Sequence changes in a nanobody against a bacterial sortilin N-terminal domain-containing protein

The target is a sortilin N-terminal domain-containing protein from Bacteria, and the sequence used here may be only one domain of it. The binder is a nanobody of 119 residues. Structures and outcomes alike are computed, not measured: the effect of each sequence change is inferred from how a structure prediction model rates the interface. Whether any of these designs binds in reality is unknown. Residues are numbered sequentially along each chain.

Target sequence: MGGLPTRRTVNGFAVNPENPKVMFAAMRDGLFRSADAGESWKPVAKEIKNMAAVAVNPKQTDEVYAASEDGTLYVSTDGGTTWTERR

Starting design: QVQLQESGGGLVQAGGSLRLSCAASGTISSDYLTGWYRQAPGKQREWVAGITNSDRTQYADFVKGRFTISRDNAKNTVFLQMNSLKPEDTAVYYCNRFDFSGGGKPTPWGKGTQVTVSS

Predicted structure:
């Protein structure tokens, strides 16, 4: 039985359209990546918190964007393996 | 610990419809993603569709427009509505759930439910 102030949802969910085994989930505890179509997941940016959204650029699928609830943007250009903050 | 049971499969003619159910029992987490997968004889299991506990959905390209994933308000059951079925959709269908708050362990695979589409 959980309290109301704790976020317990997967806020964002994206799939790489050119390689659908690669997936992303954005949630309060961070950003997660799967390389096996959602059978297992690993965190990909431990210091990213309160994630609200994630999207793959459909024209350039190595380019992945994520946004925190406070509006901070993060970008990967290597298919979601490494991430940098954008201002 | 969540246990999942698939049901709703059967034999249908091409162009027909089926609705699959993935019923969950046991302890239910709020941080989960449920996926439908399928496996035809001699082929690898492949992802079909997924839905989050916030109703965000994604579909594999081969089923987009024909299948709809949904869940009920009680969060105990996830459905896959399959329309315009083709013989290529013949497979055993499995659901699985990943619980992000439970240490990142997927649920074990169930027995699945057989879908057979005759031409």
């Amino acid at each position: 039985m959980g309290g109301l102030p704790t976020r317990r949802t997967v806020n964002g969910f994206a799939v790489n359209p050119e390689n659908p085994k690669v997936m992303f989930a954005a949630m309060r505890d961070g950003l997660f990546r799967s390389a096996d179509a959602g059978e297992s997941w690993k965190p990909v940016a431990k210091e990213i918190k309160n994630m609200a959204a994630v999207a793959v650029n459909p024209k350039q699928t190595d380019e992945v964007y994520a946004a925190s609830e406070d509006g901070t943007l993060y970008v990967s250009t290597d298919g979601g393996t490494t991430w940098t903050e954008r201002r | 610990q969540v246990q999942l049971q698939e049901s709703g499969g059967g034999l249908v003619q091409a162009g027909g419809s089926l609705r699959l159910s993935c019923a969950a029992s046991g302890t239910i987490s709020s941080d989960y993603l449920t996926g439908w997968y399928r496996q035809a004889p001699g082929k690898q299991r492949e992802w079909v569709a997924g839905i989050t506990n916030s109703d965000r959905t994604q579909y594999a390209d081969f089923v987009k427009g024909r299948f709809t994933i949904s869940r009920d308000n009680a969060k105990n059951t996830v459905f896959l509505q399959m329309n315009s079925l083709k013989p290529e959709d013949t497979a055993v269908y499995y659901c699985n759930r990943f619980d992000f708050s439970g240490g990142g362990k997927p649920t074990p695979w169930g027995k699945g439910t057989q879908v057979t589409v005759s031409s």

In the predicted complex, the nanobody sits across a strand surface of the target that carries Asn11 to Val15, Met23, Ala25, Met27 and Phe32, with loops at its edges that contribute Arg8, Thr9, Val10 and the stretch from Ala37 to Trp41. Much of this surface is greasy. From the binder, CDR3 supplies Phe98, against target Ser40 and Trp41, and Phe100, which reaches target Val10, Ala25, Met27, Phe32 and Trp41. CDR1 adds Leu33, on target Phe13 and Trp41, and Asp31, near target Arg8, Thr9 and Met27. CDR2 runs along the target from Arg8 to Val15, where the side chains of Asn53, Ser54, Arg56 and Gln58 hydrogen-bond to the target's backbone. Framework residues Tyr37, Trp47 and Trp109 cover target Ala37, Glu39, Val15 and Met23. This starting design is the first current lead.

Trial 1 evaluates Phe98 to Trp in CDR3. The phenylalanine rests on target Ser40 and Trp41. This binder is predicted to bind far more weakly than the current lead, which stays unchanged. The model finds no trustworthy placement for the variant, so there are no new contacts to read. One inference is that the larger indole does not fit the space that a phenyl ring fills.

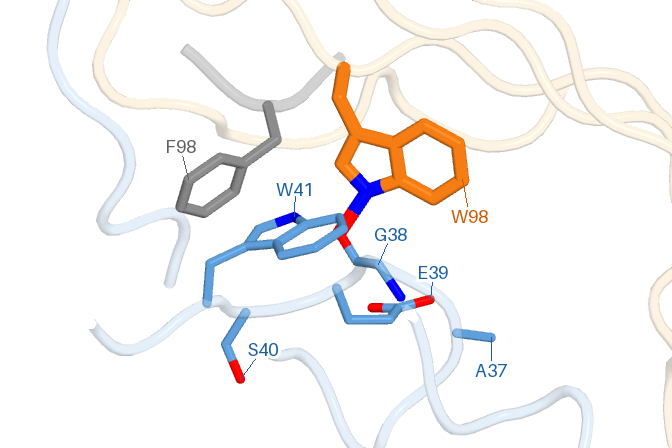
Phe98 to Trp, with the old side chain in gray, the new one in orange and target residues Ala37, Gly38, Glu39, Ser40 and Trp41 in blue. In every panel, a dashed line is a polar contact in that particular model; only those that persist from model to model count as bonds in the text.

Trial 2 tries three changes: Asp31 to Glu in CDR1, Gln58 to Asn in CDR2 and Ser101 to Asp in CDR3. Asp31 touches target Arg8 and Met27 and hydrogen-bonds to the backbone of Thr9; Gln58 packs against target Phe13 and Val15 and hydrogen-bonds to the backbone of Phe13; Ser101 has no steady contact. Binding to the target drops sharply, per model, and the lead stands. The complex is not placed with confidence, and nothing here separates the three changes.

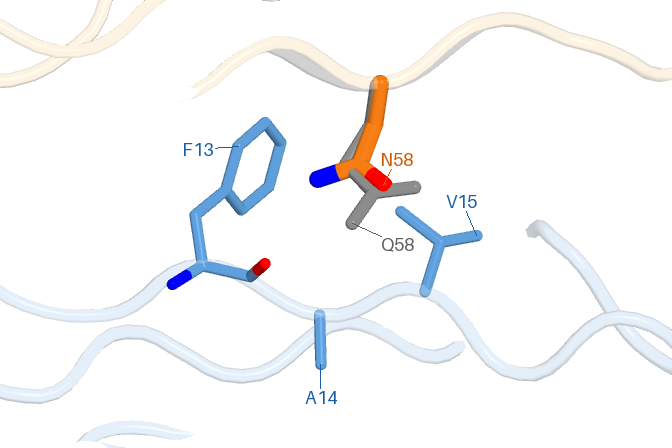
Gln58 to Asn, with the variant laid onto the earlier design's pose, near target residues Phe13, Ala14 and Val15.

Trial 3 pairs Leu33 to Ile in CDR1 with Ser101 to Asp in CDR3. Leu33 packs on target Phe13 and Trp41, while Ser101 makes no steady contact. The double variant should bind the target far more tightly than the current lead, and both changes are carried forward. Ile33 keeps the old contacts and adds target Val10, a greasy match that may help. Asp101 lies close to target Asp29, a like charge that offers no obvious benefit. The pair shares the credit.

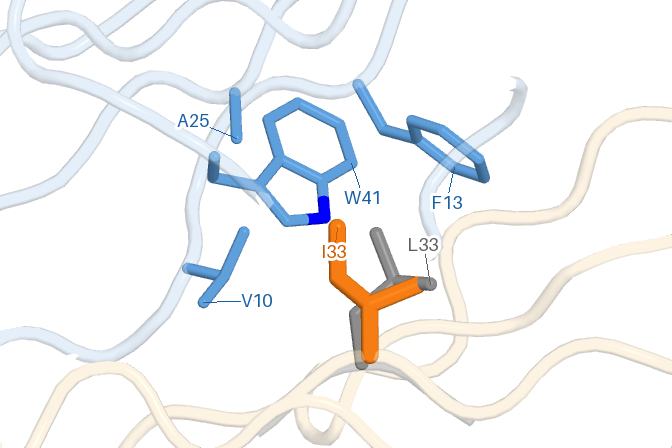
Leu33 to Ile, near target residues Val10, Phe13, Ala25 and Trp41.

Trial 4 combines Tyr32 to His in CDR1 with Phe98 to Arg and Phe100 to Met in CDR3. Tyr32 only grazes target Val10; Phe98 covers Ser40 and Trp41; Phe100 is buried among Val10, Ala25, Met27, Phe32 and Trp41. The combination is predicted to be unfavorable for binding, and the lead is kept. Arg98 gains a hydrogen bond to the backbone of target Glu39 and stays on Trp41, but Met100 loses Val10 and Ala25. The likely cost is lost aromatic and greasy contact, though the three changes cannot be told apart.

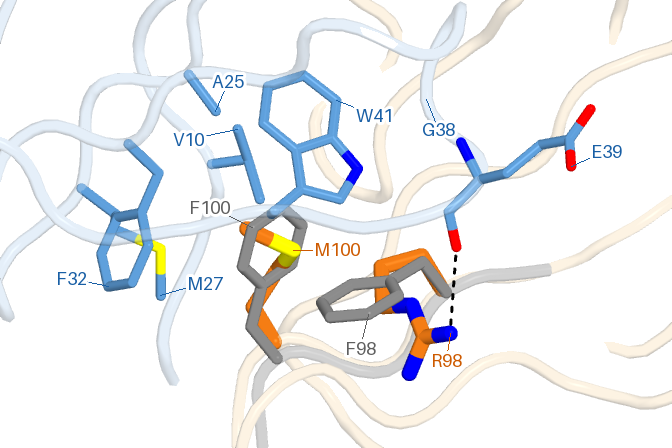
Phe98 to Arg and Phe100 to Met, near target residues Val10, Ala25, Met27, Phe32, Gly38, Glu39 and Trp41.

Trial 5 replaces both CDR3 aromatics with branched aliphatics, Phe98 to Ile and Phe100 to Val, at the same two greasy contact points on the target. When both changes are applied, contact with the target should weaken greatly, so neither is kept. The whole pose shifts: Ile98 now meets target Met23, Val100 keeps only Val10, and binder Ile33 leaves Trp41. The smaller side chains probably cannot fill the space the two rings occupied.

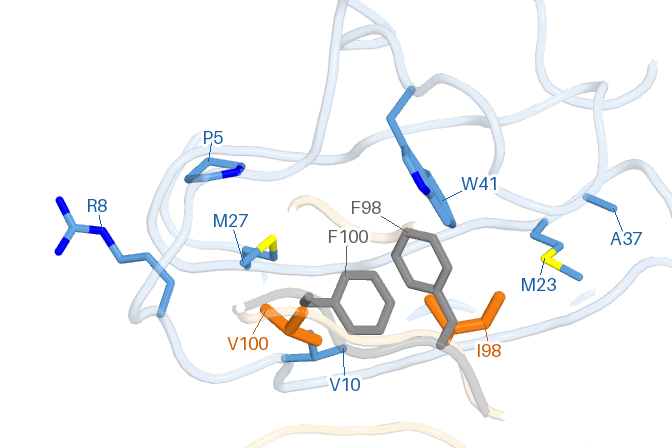
Phe98 to Ile and Phe100 to Val, with the old binder laid onto the new pose, near target residues Pro5, Arg8, Val10, Met23, Met27, Ala37 and Trp41.

Trial 6 joins Ser30 to Asn in CDR1 with Phe100 to Tyr in CDR3. Ser30 brushes target Thr9, and Phe100 holds its broad greasy contact. It seems that this pair, when placed in the current lead, is strongly unfavorable to binding, per model; the lead is unchanged. Tyr100 retains only target Phe32. Binder Tyr32 gains Arg8, Val10 and Met27, which evidently does not compensate. A polar hydroxyl may suit this greasy site poorly, but Asn30 could share the blame.

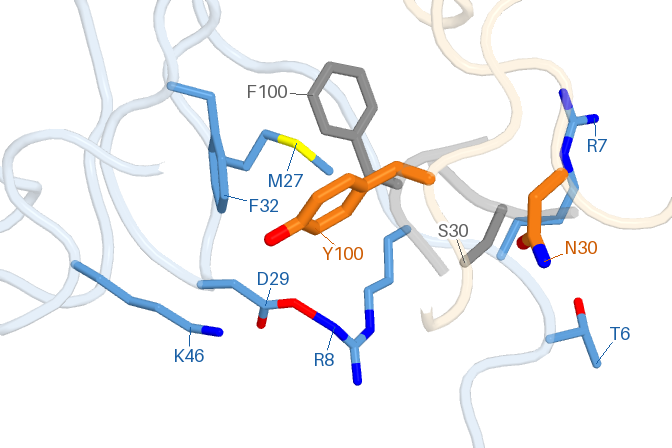
Ser30 to Asn and Phe100 to Tyr, near target residues Thr6, Arg7, Arg8, Met27, Asp29, Phe32 and Lys46.

Trial 7 evaluates Ser30 to Thr in CDR1 with Thr52 to Pro in CDR2. Ser30 is again a marginal contact, whereas Thr52 packs on target Val10 and Phe13. This binder is predicted to bind far more weakly than the current lead, which remains in place. No reliable pose emerges. Proline's rigid ring may disturb the CDR2 backbone, although the threonine at position 30 is not tested separately.

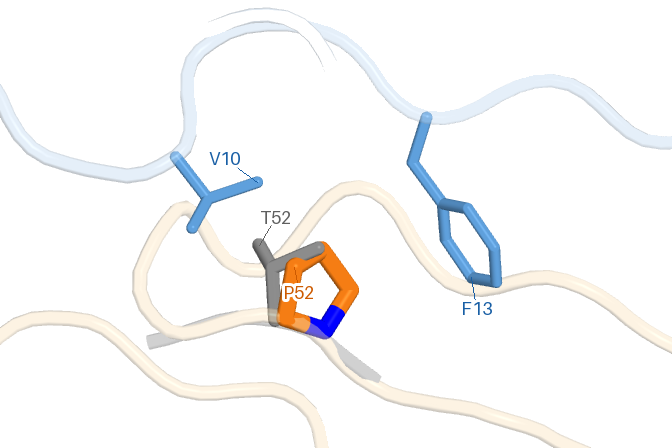
Thr52 to Pro, with the variant laid onto the earlier design's pose, near target residues Val10 and Phe13.

Trial 8 tries a single change at the same CDR1 position, Ser30 to Asp, where the serine does little more than graze target Thr9. Binding to the target rises, per model, and Asp30 joins the lead. The new aspartate makes no steady contact of its own. Around it, binder Tyr32 now packs on target Arg8, Val10 and Met27, while Phe100 gives up Val10. A negative charge in the neighborhood of target Arg8 is a plausible help, but the contacts do not prove it.

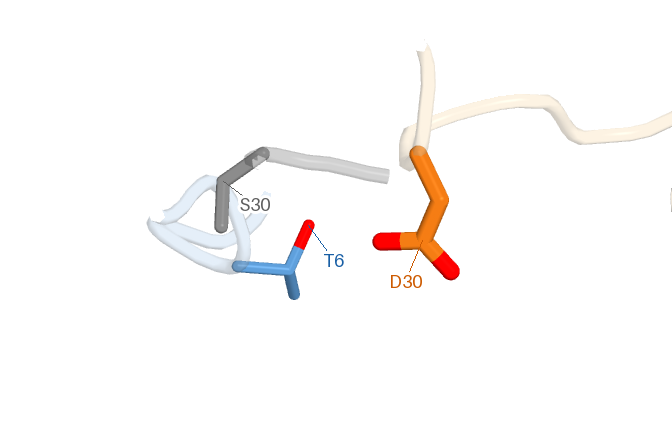
Ser30 to Asp, with the old binder laid onto the new pose, near target residue Thr6.

Trial 9 makes three changes: Asp31 to Glu in CDR1, and Ser54 to Gly and Gln58 to Asn in CDR2. In the current lead Asp31 has no steady contact, the Ser54 side chain hydrogen-bonds to the backbone of target Val10, and Gln58 holds Phe13 and Val15. The triple variant should bind the target more tightly than the current lead, and all three changes are carried forward. Glu31 reaches target Arg8, Met27 and Asp29, the last a like charge. Gly54 bonds to Val10 through its own backbone, and Asn58 preserves the contacts of Gln58. Binder Asp30 also forms a salt bridge with target Arg8, a likely contributor. The gain belongs to the set.

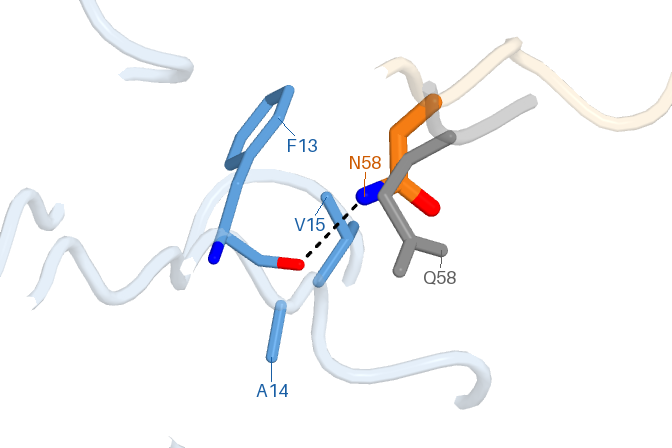
Gln58 to Asn, near target residues Phe13, Ala14 and Val15.

Trial 10 changes Pro106 to Gly in CDR3, where the proline just brushes target Glu39. This change is predicted to be favorable for binding and is added to the lead. Gly106 itself has no steady contact, but binder Tyr37 now packs on target Ala37 and Trp47 on Val15. Glycine's greater flexibility may let these neighbors settle more closely.

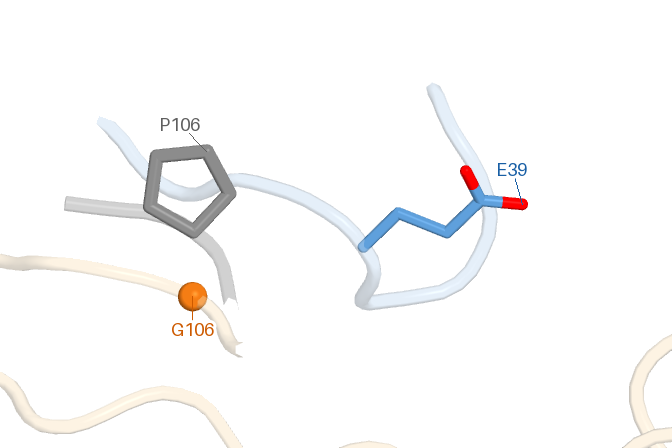
Pro106 to Gly, near target residue Glu39.

Trial 11 applies Tyr32 to Val in CDR1 and Asn58 to Trp in CDR2. Tyr32 now makes only slight contact with target Val10; Asn58 packs on Phe13 and Val15 and hydrogen-bonds to the backbone of Phe13. When both are applied, contact with the target should weaken greatly, and the lead stays as it is. The model offers no dependable pose. Tryptophan's bulk is a likely problem where asparagine fits, but the role of Val32 is unresolved.

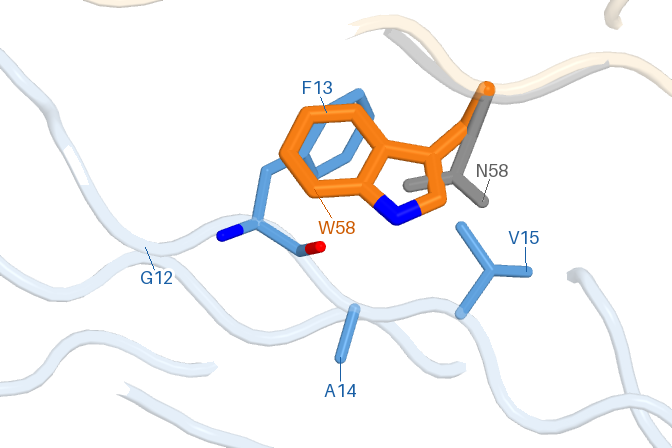
Asn58 to Trp, with the variant laid onto the earlier design's pose, near target residues Gly12, Phe13, Ala14 and Val15.

Trial 12 tests Arg56 to Lys in CDR2. The arginine packs on target Asn11 and Phe13 and hydrogen-bonds to the backbone of Asn11. It seems that this change, when placed in the current lead, is inconsequential for binding, per model; the arginine is retained. Lys56 keeps the packing but loses the hydrogen bond. Both side chains are long and positively charged, which may be why the swap is tolerated.

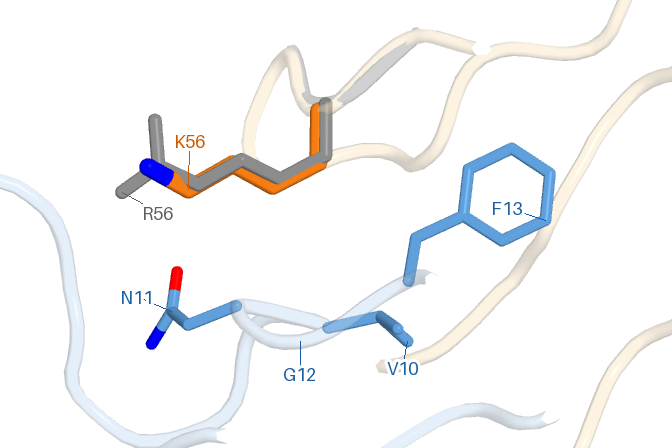
Arg56 to Lys, near target residues Val10, Asn11, Gly12 and Phe13.

Trial 13 evaluates Gly54 to Arg in CDR2, at the point where the glycine backbone hydrogen-bonds to the backbone of target Val10. This binder is predicted to bind far more weakly than the current lead, which is kept. The pose is no longer dependable. A long, charged side chain probably crowds a spot where the backbones lie close together.

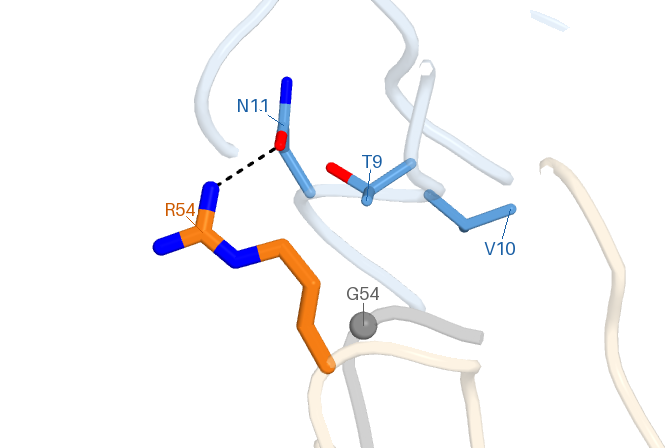
Gly54 to Arg, near target residues Thr9, Val10 and Asn11.

Trial 14 tries Asp30 to Ala in CDR1, Gly54 to Phe in CDR2 and Phe98 to Leu in CDR3. Asp30 lightly touches target Arg8 and Thr9, Gly54 bonds to Val10 through its backbone, and Phe98 rests on Ser40 and Trp41. Binding to the target drops sharply, per model, and none of the three is kept. With no settled pose, blame cannot be divided, though bulk at position 54 is again a reasonable suspect.

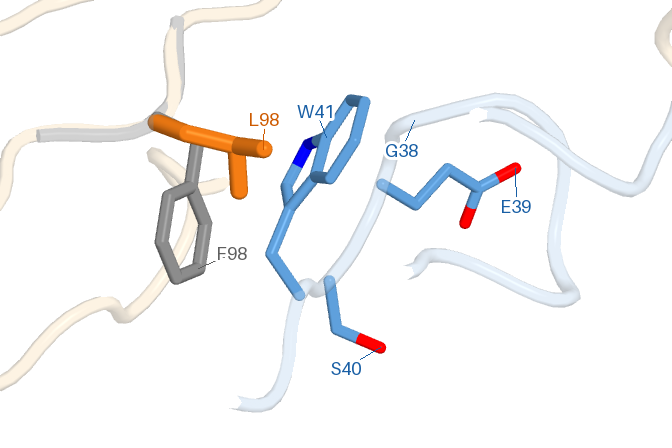
Phe98 to Leu, with the variant laid onto the earlier design's pose, near target residues Gly38, Glu39, Ser40 and Trp41.

Trial 15 groups three CDR2 changes: Ile51 to Gln, Thr52 to Val and Arg56 to Lys. Ile51 skims target Phe13; Thr52 packs on Val10 and Phe13 and hydrogen-bonds to the backbone of Val10; Arg56 holds Asn11 and Phe13. The variant should bind the target far less tightly than the current lead, which is unchanged. No convincing pose is found. Lys56 is neutral by itself, so suspicion falls on the other two; valine cannot replace threonine's side-chain hydrogen bond.

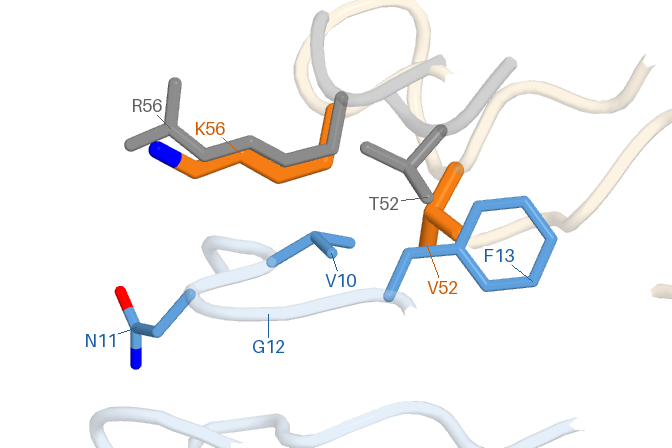
Thr52 to Val and Arg56 to Lys, near target residues Val10, Asn11, Gly12 and Phe13.

Trial 16 brings together Ile28 to Leu and Glu31 to Ser in CDR1 and Asn58 to Met in CDR2. Ile28 has no steady contact, Glu31 touches target Arg8, Met27 and Asp29, and Asn58 both packs on and hydrogen-bonds to Phe13. The combination is predicted to be unfavorable for binding, and the lead stands. Ser31 keeps only Arg8, now with a hydrogen bond to its backbone. Met58 adds Ala14 but, being nonpolar, loses the hydrogen bond to Phe13, a plausible part of the cost.

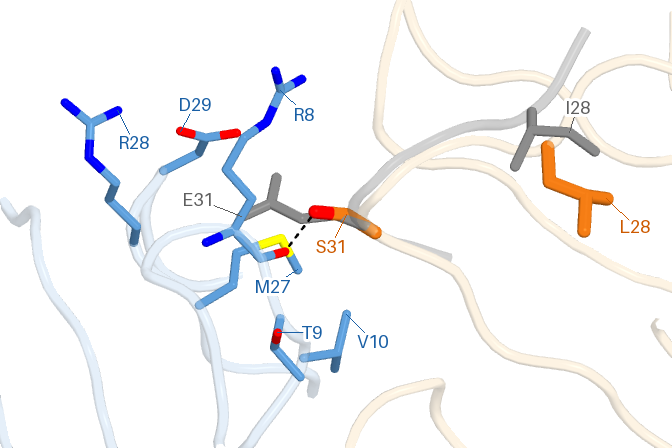
Ile28 to Leu and Glu31 to Ser, near target residues Arg8, Thr9, Val10, Met27, Arg28 and Asp29.

Trial 17 places a large side chain in CDR2 with Gly50 to Leu, where the glycine barely meets target Phe13. When this change is applied, contact with the target should weaken greatly, and the glycine stays. Leu50 does pack on target Phe13 and Met23, yet binder Asn58 loses its hydrogen bond to the backbone of Phe13. The added bulk probably displaces its neighbors, so the extra greasy contact brings no predicted gain.

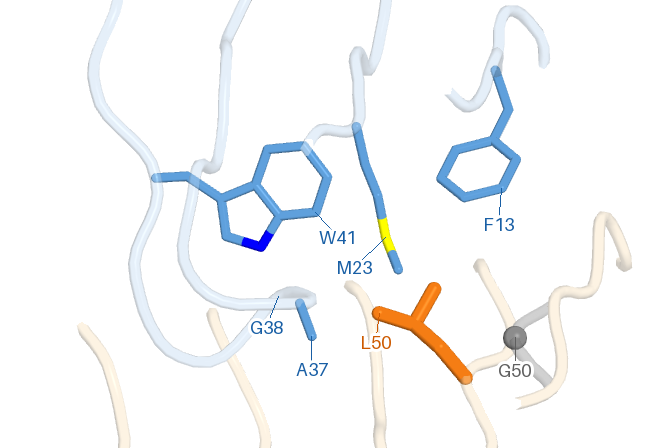
Gly50 to Leu, near target residues Phe13, Met23, Ala37, Gly38 and Trp41.

The overall best is the lead set in trial 10, predicted to bind far more strongly than the starting design. It carries Ser30 to Asp, Asp31 to Glu, Leu33 to Ile, Ser54 to Gly, Gln58 to Asn, Ser101 to Asp and Pro106 to Gly.

Final design: QVQLQESGGGLVQAGGSLRLSCAASGTISDEYITGWYRQAPGKQREWVAGITNGDRTNYADFVKGRFTISRDNAKNTVFLQMNSLKPEDTAVYYCNRFDFDGGGKGTPWGKGTQVTVSS

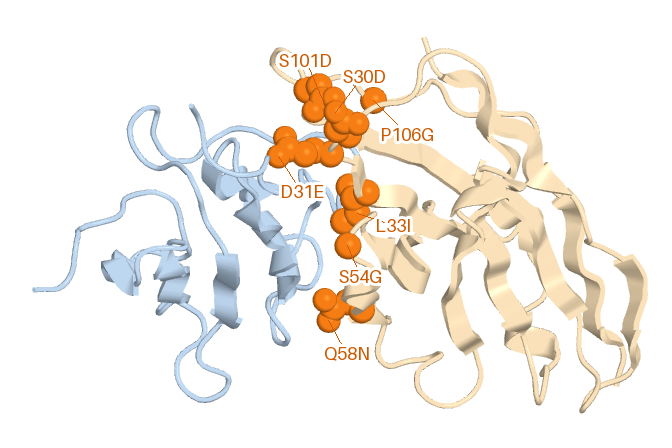
The whole final complex, with the target in pale blue, the binder in pale orange and the side chains that differ from the start as orange spheres.

Taken together, the predictions favor a binder that sets aromatic rings on the target's greasy surface and keeps a slim, well-bonded CDR2 along its edge. In CDR3, phenylalanine is the best choice seen at positions 98 and 100. Tryptophan at 98 fails on its own; the other replacements at either site fail only in company, so their separate costs are uncertain. Isoleucine at 33 suits target Phe13 and Trp41, though it shares its credit with Asp101.

CDR2 needs small residues at positions 50 and 54, since leucine at 50 and arginine at 54 each fail alone. Threonine at 52 can both pack and hydrogen-bond, and its two replacements appear only in losing groups. Position 56 accepts either arginine or lysine. Position 58 favors a polar side chain that bonds to the backbone of target Phe13; asparagine does this in the best design, yet it also appears in the failed group of trial 2, so its value may depend on its surroundings.

Near target Arg8, aspartate at position 30 helps by itself, while glutamate at 31 has a mixed record and only shared credit. Glycine at 106 also helps alone, with little direct contact. What the predictions advise against is bulk in the tight parts of CDR2, loss of the CDR3 rings, and the assumption that more contacts always mean stronger binding.